# Substitutions in a minibinder against a DUF2283 domain-containing protein

The target is a DUF2283 domain-containing protein from Bacillaceae.

Target sequence: MDARITYDTDAKLAYLYLFPASASYQIQETEELEVNPSLLLDIDSEGRIVGIELFGMLAEKIAPLSGAEHIYTMHDEMFSFYLSSQEVHATFVFNGIKFCFADADYQDFVGFDVIDSNLYERQLLMQLVKP

Starting binder sequence: RRTFKERHSKRIFQGTPLERARRLGFVVYNKQFSPELKREVIEAIEELIEEAKGVDEEAVAALEELKRLLEQ

The two are predicted to dock like this:
């Protein structure tokens, strides 16, 4: 029930929740990531990305992590999510999140860093840090 | 501003009526919408119901169930 990564084999879609299940928010707007429309961003009224829907190749790439209840690692006070250990070759920043890709054409999403600590509160994200 | 249907046209609104209904089920089940966005989602469901009537009644039934879930 508290999985922060879900995958649906019939829909061929995955969903990644950025906040704990206890958080209260509503999706106000959805937008495709400019550089890769296989990432759809759900955004609340404060401009926070509260969830990411993955389609196609990227849904399949994240699927092995389905059921995870903790998603972040923390290094030097920065929260990060990575679904792959591949080297980062390109990044794109949107709404306080740095999206990381293994290729220069933004096709191979590998994770993100949370770079706006005012928009994304530490106490909220700490709940999803991996033990 | 692009509508919910326009923003999701490449993901949700492709394939057979039943495939579309299943993808909408995923969206509805995983997401909590503001009242304004919820209305857009309901409108998209109503359009799909009309498109699926007489074509795939299993899809119609699935879509009507999703609409009922959103309206409660």
């Amino acid at each position: 029930m508290d999985a922060r990564i879900t995958y649906d084999t019939d829909a061929k879609l995955a969903y990644l929740y950025l906040f704990p299940a206890s958080a209260s928010y509503q999706i106000q707007e959805t937008e495709e990531l400019e550089v890769n429309p296989s990432l759809l961003l759900d955004i609340d009224s404060e401009g926070r990305i509260v969830g990411i829907e993955l389609f196609g190749m990227l849904a399949e790439k994240i699927a092995p992590l389905s059921g995870a209840e903790h998603i972040y690692t923390m290094h030097d006070e920065m929260f990060s999510f990575y679904l792959s250990s591949q080297e980062v070759h390109a990044t794109f920043v949107f709404n306080g999140i740095k999206f990381c890709f293994a290729d220069a054409d933004y096709q191979d999403f590998v994770g993100f860093d949370v770079i706006d600590s005012n928009l994304y509160e530490r106490q909220l994200l700490m709940q999803l840090v991996k033990p | 501003r692009r509508t919910f249907k326009e923003r999701h046209s490449k993901r949700i609104f492709q394939g057979t009526p039943l495939e579309r209904a299943r993808r909408l089920g995923f969206v509805v089940y995983n997401k909590q919408f503001s009242p304004e966005l919820k209305r857009e989602v309901i409108e998209a469901i109503e359009e799909l119901i009309e498109e699926a009537k007489g074509v795939d009644e299993e899809a119609v039934a699935a879509l009507e169930e999703l609409k009922r879930l959103l309206e409660q």

All structures and binding changes here are computed predictions, not measurements.

1. The first mutant puts R23E and L37F into the starting binder, the initial parent. R23, in helix 2, rests against target A11 and L13, and L37, in helix 3, against target I27. With both substitutions, the binder is predicted to bind less tightly. F37 spreads across target I27, Q28 and E29, but E23 has no lasting contact, and binder N30 slips off target Y15. Lost packing or the charge reversal may outweigh the larger ring, though neither substitution is tested alone.

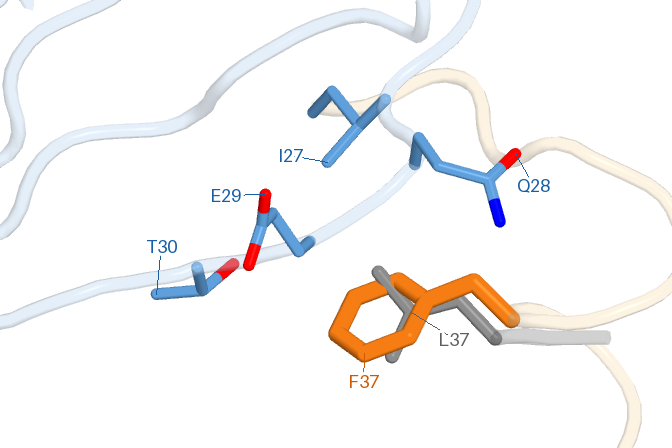
L37F beside target I27, Q28, E29 and T30, with the old side chain in gray, the new one in orange and target residues in blue. In every panel, a dashed line is a polar contact in that particular model; a bond that most other predictions lack is treated as absent in the text.

2. S34G changes a loop serine that pairs its backbone with target I27, makes a further hydrogen bond to that backbone and touches target Q28. If it is applied, binding is expected to go up, so this mutant becomes the parent. Glycine keeps only the backbone pairing. The contacts don't explain the gain, but glycine's conformational freedom may let the loop settle with less strain.

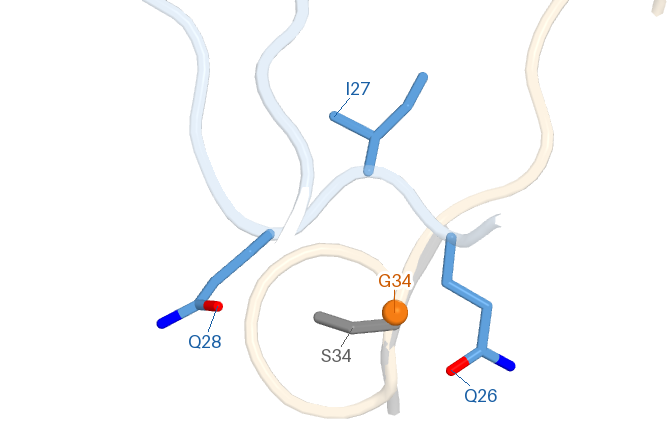
S34G with target Q26, I27 and Q28.

3. R22Q and R23N replace neighbouring arginines in helix 2. In the parent, R22 forms a salt bridge with target D10, and R23 touches target A11. With this pair, the modelled binder holds the target less firmly. Q22 and N23 still touch the same partners, but the salt bridge is gone. Removing positive charge near an aspartate plausibly costs something, although the effect could come from either position.

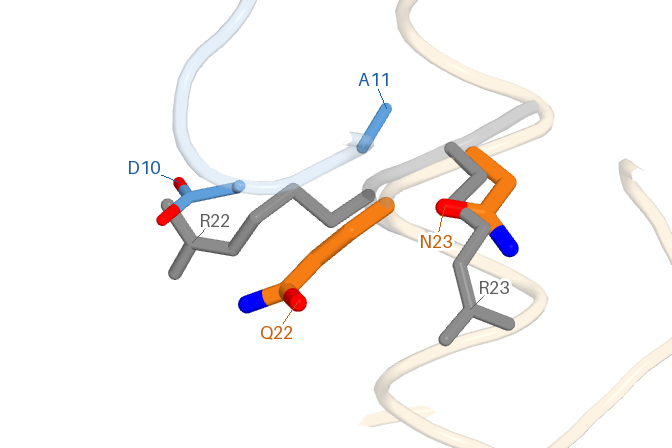
R22Q and R23N with target D10 and A11.

4. R7V and R11Q both lie in helix 1. R7 hydrogen-bonds to target T30, while R11 pairs with target E32, bonds to the backbone of target P37 and leans on target F55. With these substitutions, the binder is predicted to bind far more tightly, and both are carried forward. V7 sits against target T30 and L40, and Q11 against target L40 and F55. New hydrogen bonds also link binder H8 to target E53 and binder R1 to the backbone of target Q28. Shorter, uncharged side chains probably fit this partly hydrophobic surface well enough to repay the lost salt bridge.

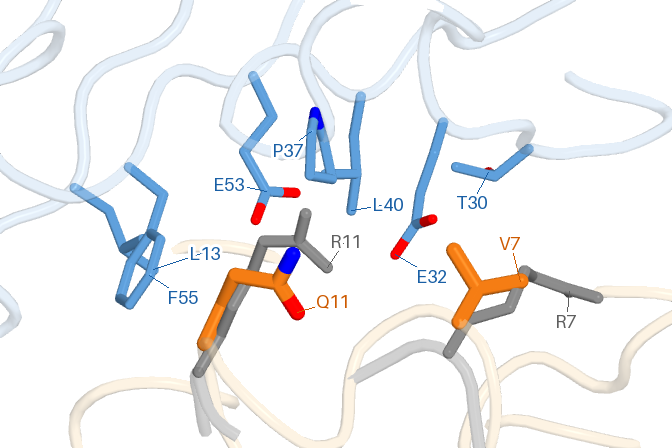
R7V and R11Q with target residues including T30, E32, P37, L40 and F55.

5. Q11I replaces the glutamine lying on target L40 and F55, and P35A changes a helix 3 proline that only grazes target Q26. If both are applied, predicted binding stays about flat, and the parent is kept. I11 adds target L13 to the existing contacts, while A35 makes no regular contact. Extra hydrophobicity at position 11 seems to buy little.

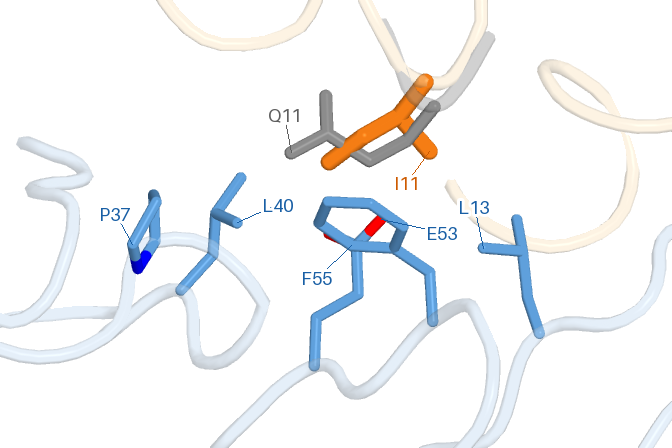
Q11I with target L13, P37, L40, E53 and F55.

6. R20Q alters a helix 2 arginine with no persistent target contact. With it, the modelled binder holds the target about as firmly as before. Q20 also stays clear of the target, which suggests that a positive charge away from the interface is dispensable here.

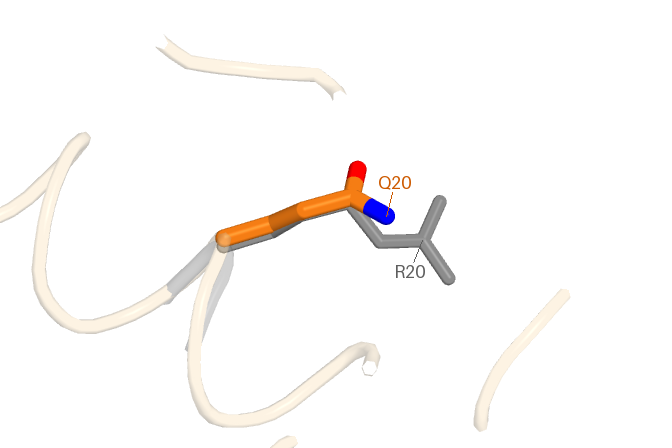
R20Q, with no target residue near enough to be drawn.

7. V7R restores arginine where valine meets target T30 and L40, and V27L enlarges a helix 2 residue that brushes target L13 and E53. With this pair, the binder is predicted to bind less tightly. R7 touches target T30 and bonds to its backbone but leaves target L40, and binder R1 loses its bond to target Q28. L27 lies against target E53. The result fits a preference for valine at position 7, though leucine next to a carboxylate could also be responsible.

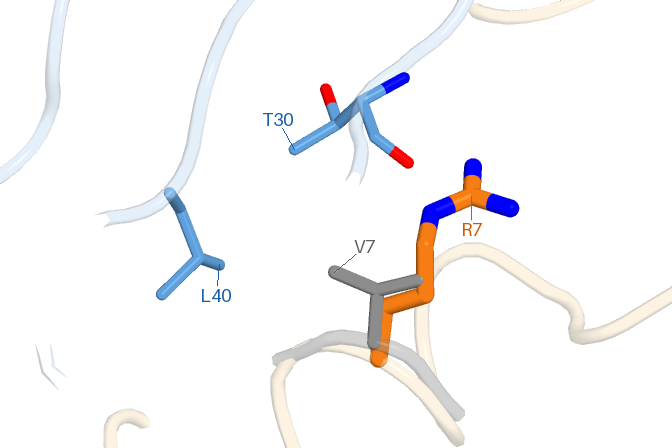
V7R with target T30 and L40.

8. H8Y changes the helix 1 histidine that touches target T30 and L40 and hydrogen-bonds to target E53, while L37Q replaces the leucine on target I27. If both are applied, binding is expected to stay roughly level. Y8 keeps the histidine's contacts and reaches target F55, and Q37 moves to target E29 and bonds to target T30. Binder Q32 gains bonds to the target backbone, but binder N30 loses contacts with target T6, Y15 and Y17. The gains and losses may cancel.

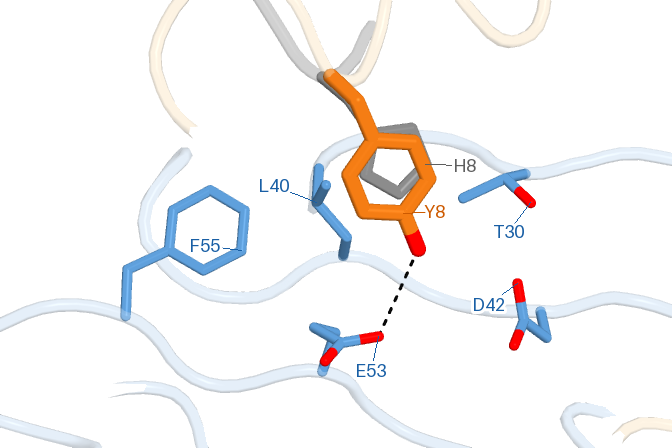
H8Y with target T30, L40, D42, E53 and F55.

9. Q11F comes with N30L. Q11 contacts target L40 and F55, and the loop residue N30 hydrogen-bonds to target T6 and Y17 and touches target Y15. With these substitutions, the modelled binder holds on about as firmly as the parent. F11 meets target P37, S38 and F55, while L30 lies against target Y15 and Y17. Nonpolar contact with the tyrosine rings may make up for the lost hydrogen bonds.

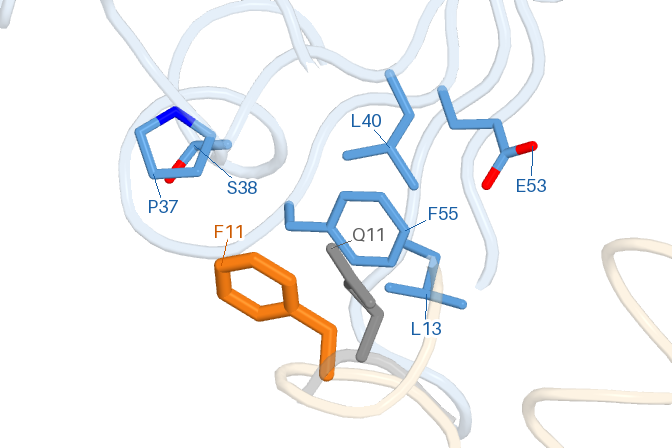
Q11F with target residues including P37, S38, L40 and F55.

10. Q11R returns arginine to the position facing target L40 and F55, and F33Y adds a hydroxyl to a loop residue that skims target Q26 and I27. With both, the binder is predicted to bind less tightly. Y33 rests on target I27, and R11 recovers its salt bridge to target E32, but binder H8 loses its hold on target L40 and E53. Together with mutant 4, this suggests that arginine at position 11 unsettles helix 1, although F33Y may contribute.

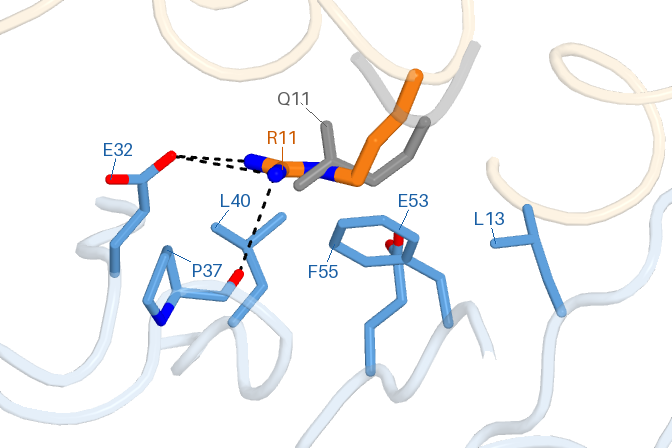
Q11R with target residues including E32, P37, L40 and F55.

11. F26Y changes a helix 2 ring nestled among target D8, A11, L13, A14 and Y15, and L37V shortens the leucine on target I27. If they are applied, computed binding stays about the same. Y26 keeps most of that packing and adds hydrogen bonds to target T6 and the backbone of target Y15. V37 shifts to target Q28, and binder H8 loses its bond to target E53. The new bonds may only offset that loss and the cost of taking a hydroxyl out of water.

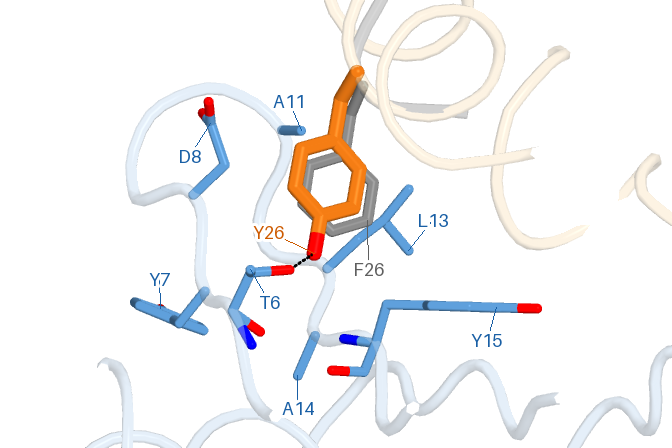
F26Y with target T6, Y7, D8, A11, L13, A14 and Y15.

12. R1S removes the N-terminal arginine that bonds to the backbone of target Q28, and F26L replaces the ring set among target D8, A11 and L13 to Y15. With this pair, the binder is predicted to hold the target about as firmly. S1 has no lasting contact, and L26 keeps only target D8. The contacts don't readily explain this tolerance, though added packing by binder V7, V27 and L37 may compensate.

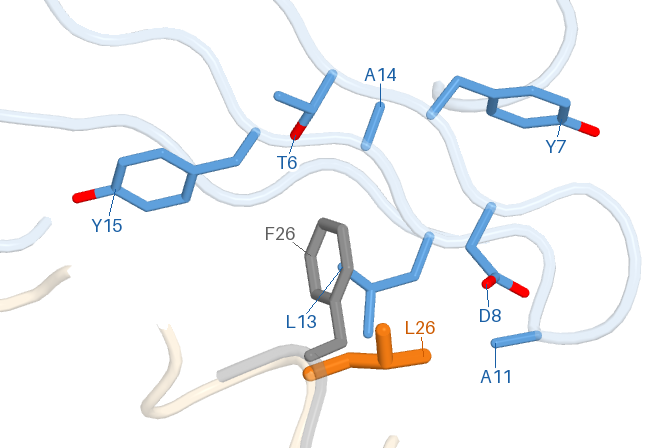
F26L with target residues including D8, A11, L13 and Y15.

13. Q32P changes a loop residue whose backbone pairs with target I27, and L37Y replaces the leucine touching that same isoleucine. With both, the binder is predicted to bind more tightly, making this the new parent. P32 keeps the backbone bond and adds contact with target Y25. Y37 lies along target I27, Q28 and E29 and hydrogen-bonds to both the backbone and side chain of target T30. Proline may stiffen the loop, while tyrosine offers a polar anchor that phenylalanine lacks in mutant 1. Either could account for the gain.

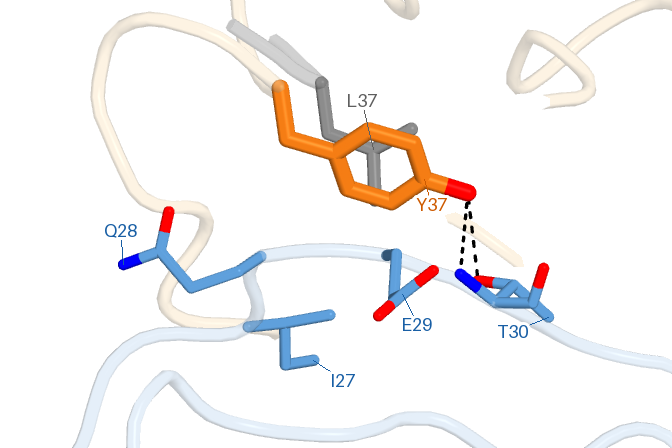
L37Y with target I27, Q28, E29 and T30.

14. V27L is now paired with Y37Q. V27 lightly touches target L13 and E53, and Y37 spans target I27 to T30. If both are applied, binding is expected to go down. Q37 keeps a hydrogen bond to target T30 but none of the ring's packing, and L27 again meets target E53. Losing the ring is a likely cause, but both mutants carrying V27L fare worse, so it remains a suspect too.

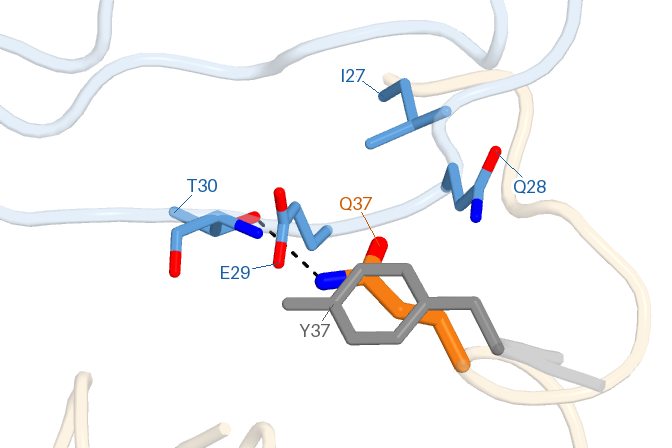
Y37Q with target I27, Q28, E29 and T30.

15. K10R swaps a helix 1 lysine that only just reaches target E32. With it, the modelled binder holds the target about as firmly, and the parent stays. R10 forms a salt bridge with that glutamate, but competition from water may leave the pair worth little.

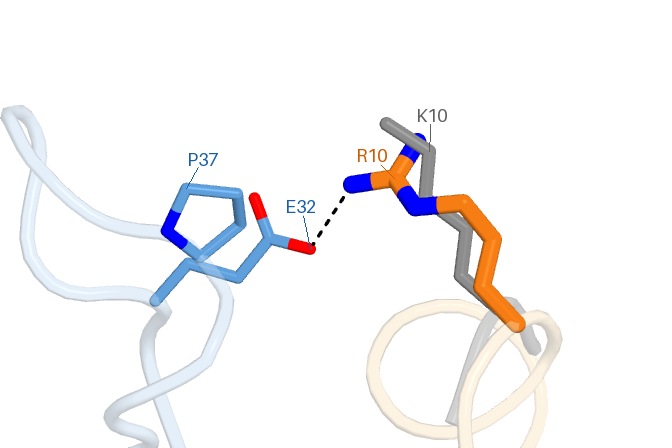
K10R with target E32 and P37.

16. Q11G removes a side chain that now bonds to the backbone of target P37 and touches target F55, and Y37L replaces the tyrosine along target I27 to T30. With these substitutions, the binder is predicted to bind less tightly. G11 hardly reaches target F55, and L37 keeps the packing but cannot bond to target T30. The lost hydrogen bonds probably matter, and glycine may also loosen helix 1.

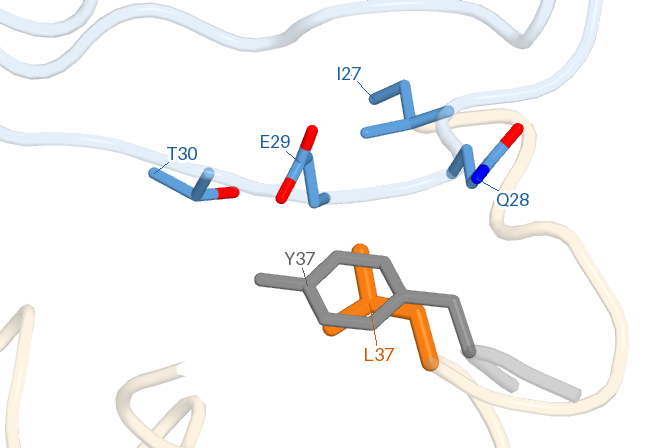
Y37L with target I27, Q28, E29 and T30.

The best design overall is mutant 13, which carries R7V, R11Q, Q32P, S34G and L37Y. It is predicted to bind far better than the start, and its interface is modelled with confidence.

Final sequence: RRTFKEVHSKQIFQGTPLERARRLGFVVYNKPFGPEYKREVIEAIEELIEEAKGVDEEAVAALEELKRLLEQ

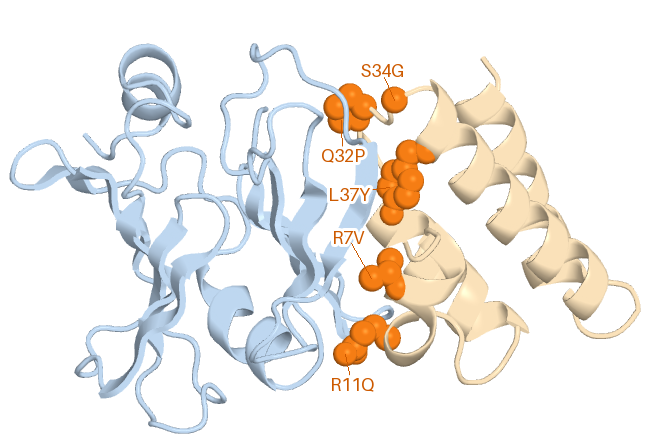
The final complex, with the target in pale blue, the binder in pale orange and side chains that differ from the start as orange spheres.

Against this target, the predictions favor compact, uncharged side chains on binder helix 1 where it faces target T30, L40 and F55. That means valine at 7 and glutamine at 11, though isoleucine and phenylalanine appear tolerated at 11, with H8 bonding to target E53. In the binder's loop, they favor P32 and G34 pairing with the backbone of target I27, while the unvaried K31 bridges to target D42 and E53. Binder position 37 appears best served by tyrosine, which both covers the target strand and bonds to target T30. Binder F26 packs broadly around target L13 and Y15, yet seems replaceable by tyrosine or leucine.

The predictions argue against arginine at binder positions 7 and 11, glycine at 11, leucine at 27, and removing the positive charges at 22 and 23. Each of these cautions comes from paired substitutions, so none is settled for a single position.